The binder covered a surface of the target, a GDP-mannose pyrophosphatase from Betaproteobacteria, formed by one face of a helix, the strands beside it and several loops. Nonpolar side chains lay there among charged residues and accessible backbone. All structures and effects on binding described here were inferred by computation, and none was observed experimentally.

The target sequence: MADPSGAPDPDRTERSEDAGRTDDPDSGDDHLRERLIEPHTVLSGGFLTVRRDVVALPDGQRATREFVEHPGAVAVVPILDDQRLVLVRQHRYPVDRVLLEFPAGKLDHGESTLACAMRELAEETGYTAAEWAFGGEIVNAAAYSTESLWIWFARGLTAGPVKLDAGEFVETVVCTEAELHELDRAGQLPDVKTIIGLHWLTAWRSGTREMSFTGAEATPPL

The starting binder, a helical miniprotein of 87 residues: MEEIRELLKKVFEAVKKGDKEEAIKLAKEAVEKVFEKYPDFKVLYEFYLEMLDEPVEDWKKMLNNFARALLFILNLPEYYEKHKKKR

Structure prediction before any mutation:
């Protein structure tokens, strides 16, 4: 499993055994730390593993922690030259809903978050991008999942063929930033990474959030 | 590394001159060399080669964006250094 630590460092460290789940013993948070006593796998699925661990709480008592080990994911906020945004519509079986989402997908083994972002954008929408900026990491379901999700922003889009994975059914949609905010205010944009990506975009454009599209220059657009 | 940057410069020049066949030939060579240095982007390499075989109508924009994306990959150490300062 890759360690999606984010844009500047594609190297990941995978915790594979009973050792502690953090790498920073000097964080000042040791009084909150729970420590693995006994691991237990209750399901080994295709990409998910469900665990029920026994842990030591900070006061020495024992507790059970049930959670899903997830490989991690990326989402891409793709920005067209006219400033409109590329999204997808996809049925999400666990919640039985078609959601409007920024393109997203799971990390493959050994894949950096940037490589994943580029791949998922191309596969789901057919777009490739000339410029990229790392937005940040979110932890979207920490009570029961190890999933981290890294959000990348993309510019200089070029349309190409759509190449969805077998079993994927995804519809590409183009929206304005204003339309997405209207949906969000109406409670009709419930996907968390899409809400966060939208608000990070708006904050960046208003100057309240820093983000850098450090890419190639030199040749002006034709 | 310097060889690859010069190759991408030639892609930009061929696009500017309107020489589609030369630009595509150079772009394919650039993809292969960048992939050798950065094999983690294998899927992107495959997408680029397919697009180069059947270029879209606006092939100049496509090739310019393609070359800029490859330069971004070559500039990853600088990008990571800049981003590290935000940590």
């Amino acid at each position: 499993m890759a360690d999606p630590s984010g844009a500047p460092d594609p190297d990941r460290t995978e915790r594979s055994e009973d050792a502690g789940r953090t790498d920073d013993p000097d964080s000042g948070d040791d009084h909150l730390r729970e420590r693995l006593i006994e691991p237990h796998t209750v399901l080994s699925g295709g990409f998910l593993t469900v665990r029920r661990d026994v842990v030591a709480l900070p006061d020495g008592q024992r507790a059970t922690r049930e959670f899903v080990e997830h490989p991690g994911a990326v989402a891409v906020v793709p920005i067209l030259d006219d400033q409109r945004l590329v999204l997808v519509r996809q049925h999400r079986y666990p919640v039985d809903r078609v959601l409007l989402e920024f393109p997203a997908g799971k990390l493959d083994h050994g894949e950096s978050t940037l490589a994943c972002a580029m791949r998922e954008l191309a596969e789901e929408t057919g777009y490739t991008a000339a410029e990229w900026a790392f937005g940040g990491e979110i932890v979207n379901a920490a009570a029961y999942s190890t999933e981290s999700l890294w959000i990348w922003f993309a510019r200089g889009l070029t349309a190409g063929p759509v190449k969805l994975d077998a079993g994927e059914f995804v519809e590409t949609v183009v929206c304005t930033e204003a339309e997405l905010h209207e949906l969000d205010r109406a409670g009709q944009l419930p996907d968390v990474k899409t809400i966060i990506g939208l608000h990070w975009l708006t904050a960046w454009r208003s100057g309240t959030r820093e983000m850098s599209f450090t890419g190639a220059e030199a040749t002006p657009p034709l | 590394m310097e060889e690859i940057r010069e190759l991408l410069k030639k892609v930009f020049e061929a696009v500017k001159k309107g020489d589609k066949e030369e630009a595509i030939k150079l772009a394919k060579e650039a993809v292969e060399k960048v992939f050798e240095k950065y094999p983690d982007f294998k899927v992107l390499y495959e997408f680029y080669l397919e697009m180069l075989d059947e270029p879209v109508e606006d092939w100049k924009k496509m090739l310019n964006n393609f070359a800029r994306a490859l330069l971004f990959i070559l500039n990853l150490p600088e990008y990571y250094e800049k981003h590290k300062k935000k940590r």

Below, target residues are labelled as such, and all others belong to the binder. The starting design met the target mainly through its third and fourth helices. F41, L44, F72 and L76 gathered around the nonpolar patch of target L114 and M118, while F47 lay against target A122, E123 and K163. N65 hydrogen-bonded to target G156 and T158, and R68 formed a salt bridge with target E131. Each round was compared with the running best, initially this design, and its replacements were carried forward only after a predicted gain.

The first round, Y48I+M62Y, gave a large predicted loss. Y48, in the third helix, had rested against target T128, and M62, in the fourth, against target T158. The variant could not be placed reliably on the target, so its contacts were unknown. Removing one ring and adding another may have spoiled the fit around these threonines.

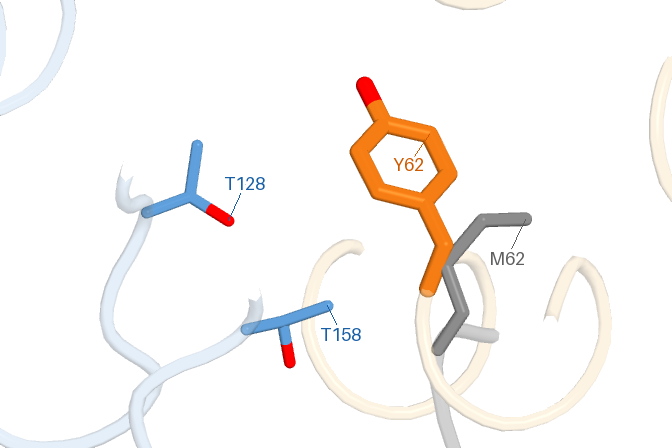
M62Y near target T128 and T158, with the old side chain in gray, the new one in orange and target residues in blue. Here and below, any dashes link polar atoms that lie close in one sampled model; the description keeps to bonds found in a majority of the models.

F12Y+F41H followed, with a predicted loss. The loop residue F41 had covered target L114, A115 and M118, whereas the smaller, more polar histidine only grazed A115. In the first helix, Y12 met target L222 where F12 had met target T219. N65 and Y79 also lost hydrogen bonds to the target backbone, so the cost could have arisen at several places.

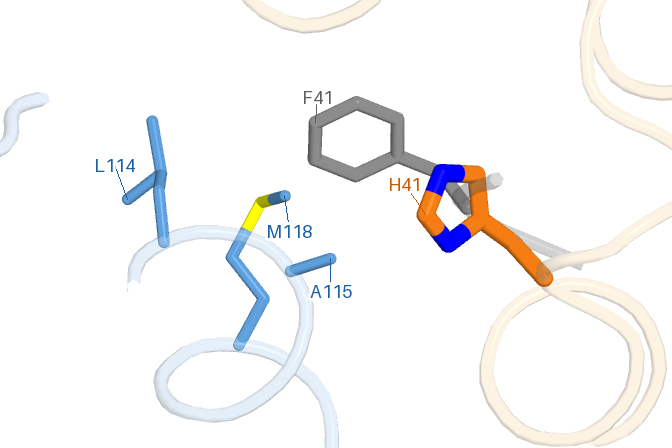
F41H beside target L114, A115 and M118.

In round 3, F12W+F41Y+V43A+Y48S also produced a predicted loss. No dependable complex was obtained. Alanine and serine offered less surface than V43 and Y48 had presented to target R119 and T128, but their effects could not be separated from those of the enlarged rings at 12 and 41.

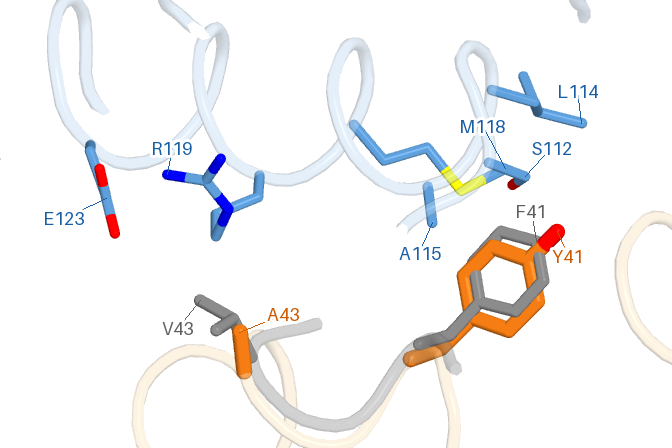
F41Y and V43A near target L114, A115, M118 and R119.

A large predicted loss came from D40F+F41W+V43L+M62H in round 4. Three of the replacements added bulk opposite target A115, M118 and R119, and the fourth put a ring where M62 had met target T158. Crowding was a possible cause, although the position of the binder was too uncertain to show it.

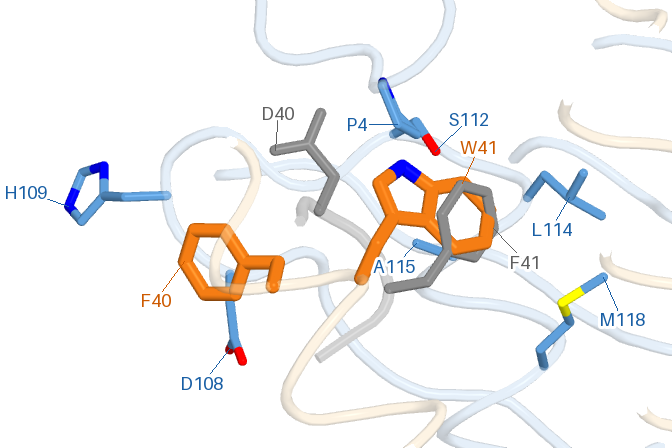
F41W and D40F near target L114, A115 and M118.

Round 5 tested K16E+M51Q and yielded a predicted gain. M51, in the third helix, had simply lain against target T158 and G160. Glutamine has a similar reach but ends in an amide, and Q51 hydrogen-bonded to target T128 and the backbone of target T158 while also touching target A159. N65 moved its backbone hydrogen bond from target G156 to L157. Position 16 had no lasting contact in either form, making Q51 the likelier contributor, though it was not tested alone. Both replacements entered the running best.

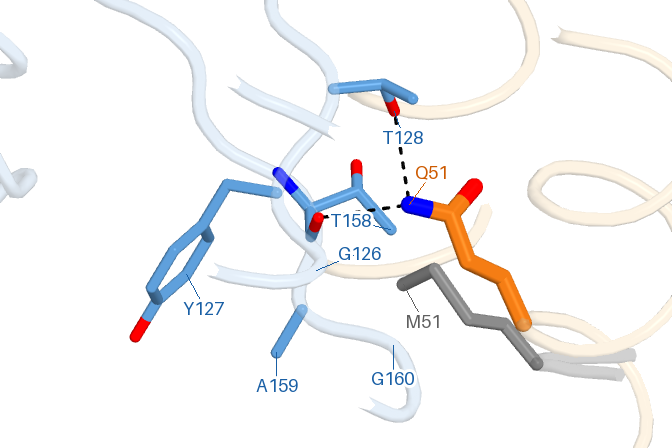
M51Q near target T128, T158 and A159, with the old binder overlaid on the new pose.

For F12A+E46D+E54N+K61F, in round 6, the result was a predicted loss. A12 still reached target L222, but the shorter D46 and N54 no longer met target K163 and P161, respectively. F61 lay against target D81 without the charge that had let K61 pair with it, and the salt bridge between E50 and target K163 disappeared. These changes may have added up, but no single cause was established.

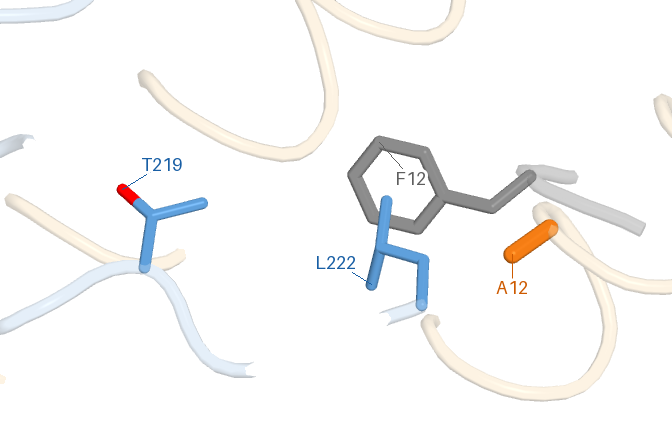
F12A beside target T219 and L222.

N65Q+A69N, in round 7, led to a large predicted loss. Both positions lay in the fourth helix, where N65 had bonded to the backbone of target L157 and A69 had sat against target A130. The variant had no trustworthy placement. A longer side chain could have carried the amide at 65 past its partner, and asparagine may have been too large for the space at 69.

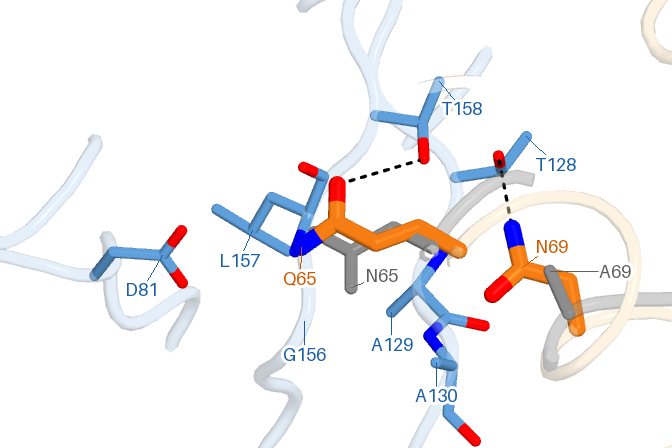
N65Q and A69N near target A130, G156, L157 and T158.

The outcome of round 8, N64W+F72D, was a predicted loss. F72 had fitted among target L114, M118, W132 and T214. Aspartate hydrogen-bonded to T214 and touched target A130 but left the three large hydrophobic residues behind. W64 spread over target T219, P221 and L222 and bonded to the backbone of target P220. These additions near the target's C-terminus apparently did not make up for exchanging an aromatic ring for a charge in a nonpolar site.

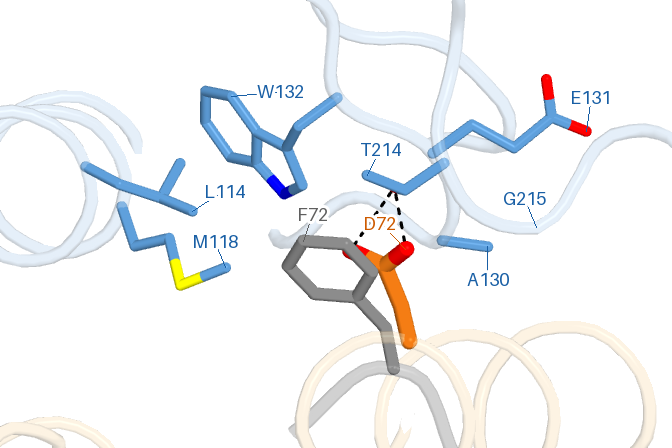
F72D among target L114, M118, A130, W132 and T214.

With V43F+K61P, round 9 brought a predicted gain. F43 kept the contact with target R119, and its ring offered a broader face to the long arginine side chain. Proline, which is often tolerated near the start of a helix, gave up the salt bridge from position 61 to target D81. N65 now hydrogen-bonded to that aspartate, and F66 settled against target T158. The salt bridge was thus dispensable in this setting, and both replacements were kept.

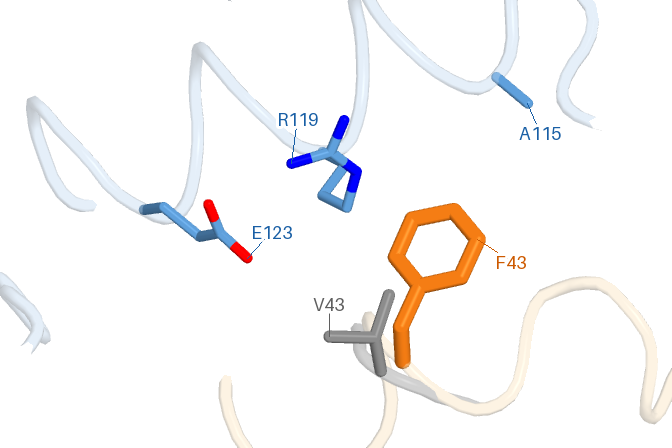
V43F near target A115, R119 and E123.

F66S+A69G was scored as a predicted loss in round 10. F66 had lain against target T158 and bonded to it through its own backbone, whereas serine hardly reached it. G69 only brushed target A129 and A130, and N65 lost its hydrogen bond to target D81. Trimming both side chains may have left this stretch of the fourth helix poorly supported.

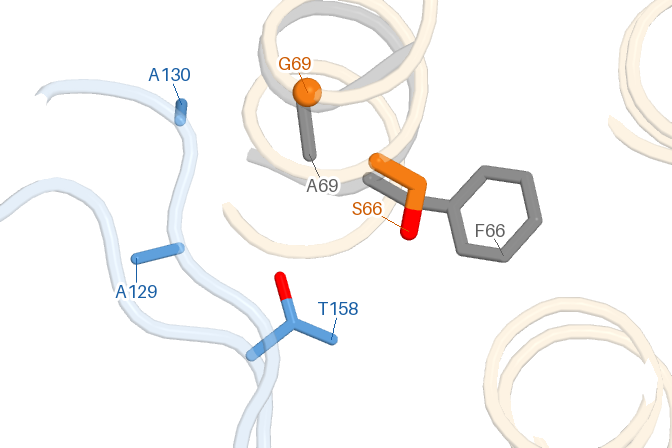
A69G and F66S opposite target A129, A130 and T158.

Round 11 combined E54N+M62S+A69G+K84M for a predicted gain. K84, near the end of the fourth helix, had made no persistent contact, but methionine reached target L114 and W152, which suited its flexible, nonpolar side chain. S62 formed a backbone hydrogen bond to target T158, perhaps helped by its small size. N54 stayed against target P161, and G69 again made only glancing contact. All four were carried forward. E54N and A69G had each been part of an earlier predicted loss, which showed how little a combined result could say about one member.

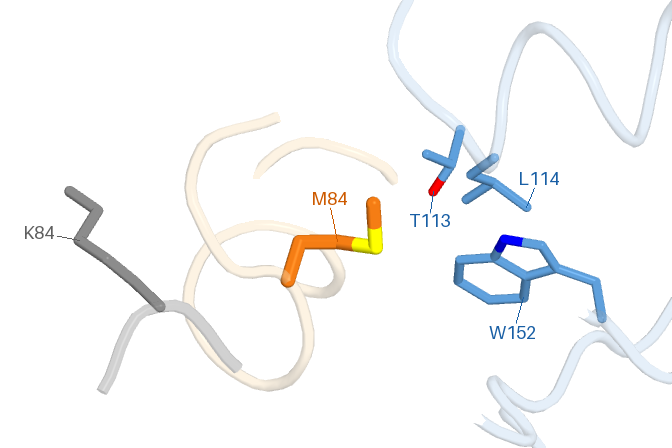
K84M near target L114 and W152, with the old binder overlaid on the new pose.

In round 12, Q51G+L71V caused a large predicted loss. Q51 had by then been hydrogen-bonding to target T128 and the backbones of target G126 and T158. Glycine removed this whole network and probably made the helix less stable, while N54 and N65 lost contacts nearby. V71 reached target A218, a small addition by comparison. The result supported a role for the glutamine without isolating it.

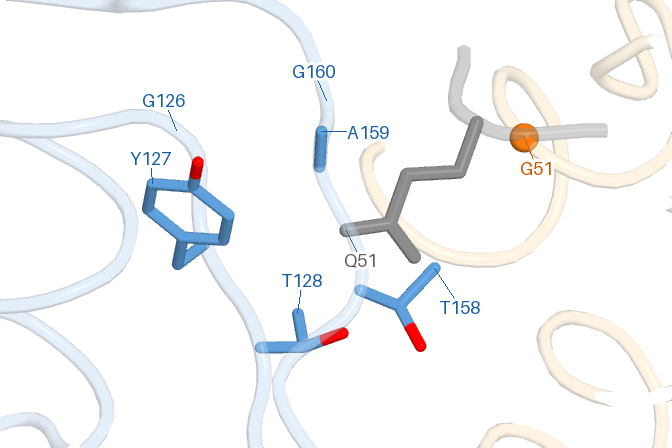
Q51G beside target G126, T128, T158 and A159.

F41I+L44Y, in round 13, likewise ended in a large predicted loss. F41 no longer had a stable contact in the running best, but L44 sat against target M118. A longer tyrosine with a polar tip may not have fitted there, although no credible complex was available to check this.

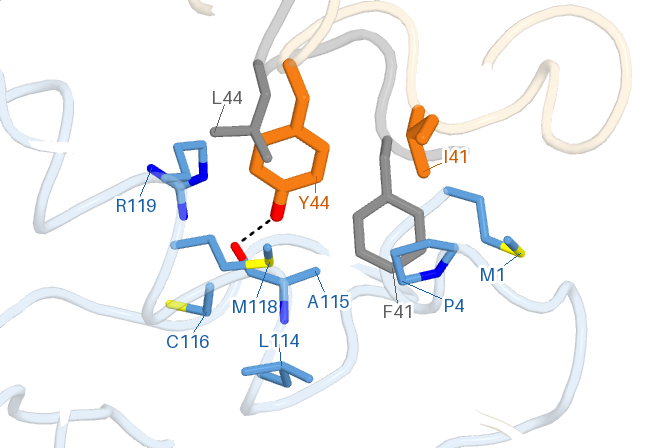
L44Y and F41I near target L114, A115, M118 and R119.

Round 14 introduced L76H+M84S, and a large predicted loss followed. Serine lost the hold of M84 on target L114 and W152, and H76 met target G215 where leucine had grazed L114. The binder moved on the target, losing even the distant contact of N54 with target P161. Making both positions polar probably loosened the end of the fourth helix from the hydrophobic patch.

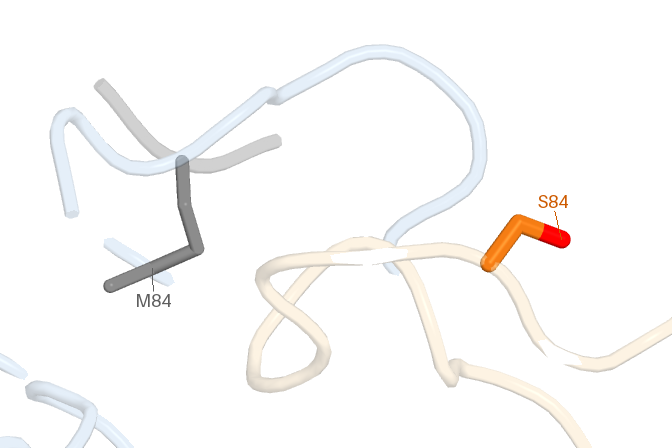
M84S, with the old binder overlaid on the new pose and no target residue near enough to draw.

V31T+F41Y registered a predicted gain in round 15 and became part of the running best. Each replacement introduced a hydroxyl group, one in the second helix and one in the loop after it. Neither position engaged the target consistently before or after, so the contacts did not explain the gain.

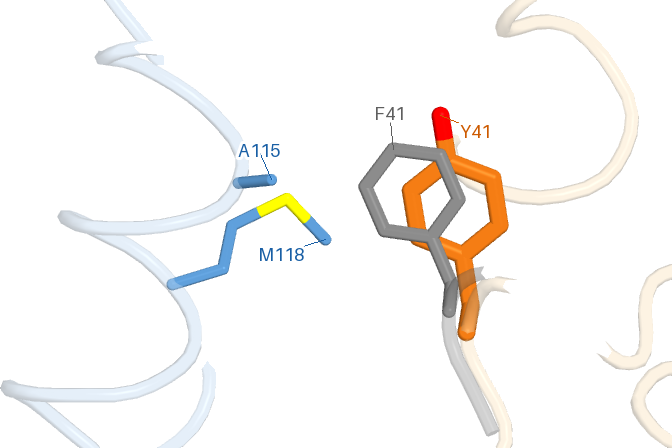
F41Y near target A115 and M118.

In round 16, L44F+M84T returned a predicted loss. F44 kept the contact with target M118 and added target R119, but the short, polar threonine did not reach target L114 or W152. The binder changed position, and Q51 lost its bond to the backbone of target G126. Together with round 14, this suggested that position 84 needed length and nonpolar character, though the ring at 44 could also have displaced the binder.

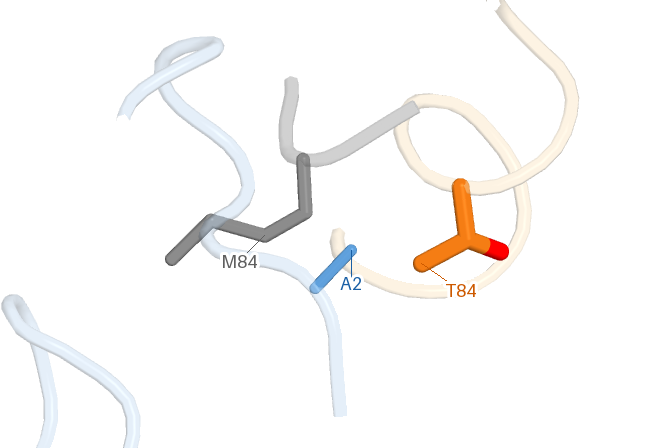
M84T near target A2, with the old binder overlaid on the new pose.

R68L+Y79E, in round 17, resulted in a predicted loss. Leucine could not reproduce the salt bridge from R68 to target E131 and only skimmed target A130. Glutamate lost the contacts that the Y79 ring had made with target L114 and T214, and M84 slipped from target W152. Each replacement appeared to mismatch its surroundings, one removing a complementary charge and the other putting a charge beside a nonpolar surface.

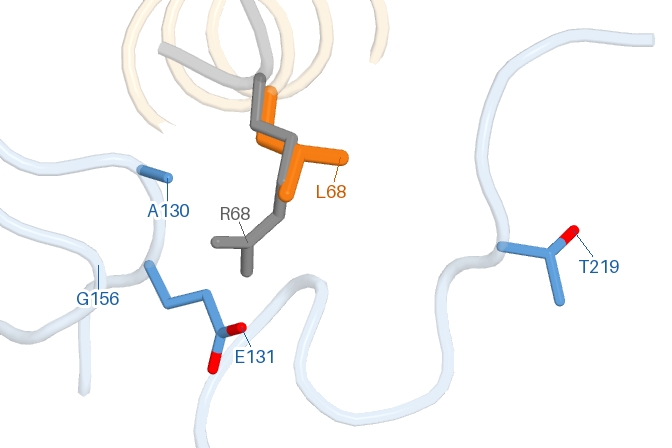
R68L near target A130 and E131.

The best design overall was that of round 15, which showed a large predicted gain over the start and a confidently modelled interface. It carried K16E+V31T+F41Y+V43F+M51Q+E54N+K61P+M62S+A69G+K84M.

Its sequence: MEEIRELLKKVFEAVEKGDKEEAIKLAKEATEKVFEKYPDYKFLYEFYLEQLDNPVEDWKPSLNNFARGLLFILNLPEYYEKHMKKR

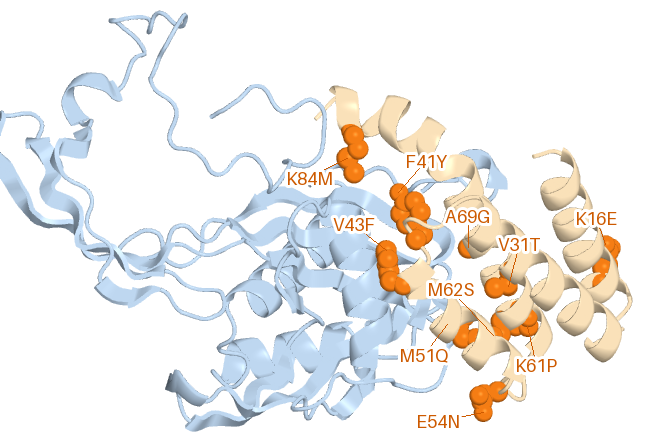
The final complex, with the target in pale blue, the binder in pale orange and side chains that differ from the start as orange spheres.

The predictions favored a binder that matched two kinds of surface. The hydrophobic region around target L114, M118, W132 and W152 was best served by leucine at 44, aromatic rings at 72 and 79, and a long nonpolar side chain at 84. F43 and F47 extended this cover along the target helix. The polar region called for groups of the right reach: glutamine at 51 for target G126, T128 and T158, asparagine at 65 for target D81 and L157, and arginine at 68 for target E131. Y48 and F66 lay against the target threonines, with small residues accommodated at 62 and 69.

The changes to avoid, by the same predictions, were charges at 72 and 79, short polar residues at 84, rings at 44 and 62, larger side chains at 65 and 69, and removal of the side chains at 48, 51 or 66. Because every replacement was made alongside others, these preferences remained inferences from combinations.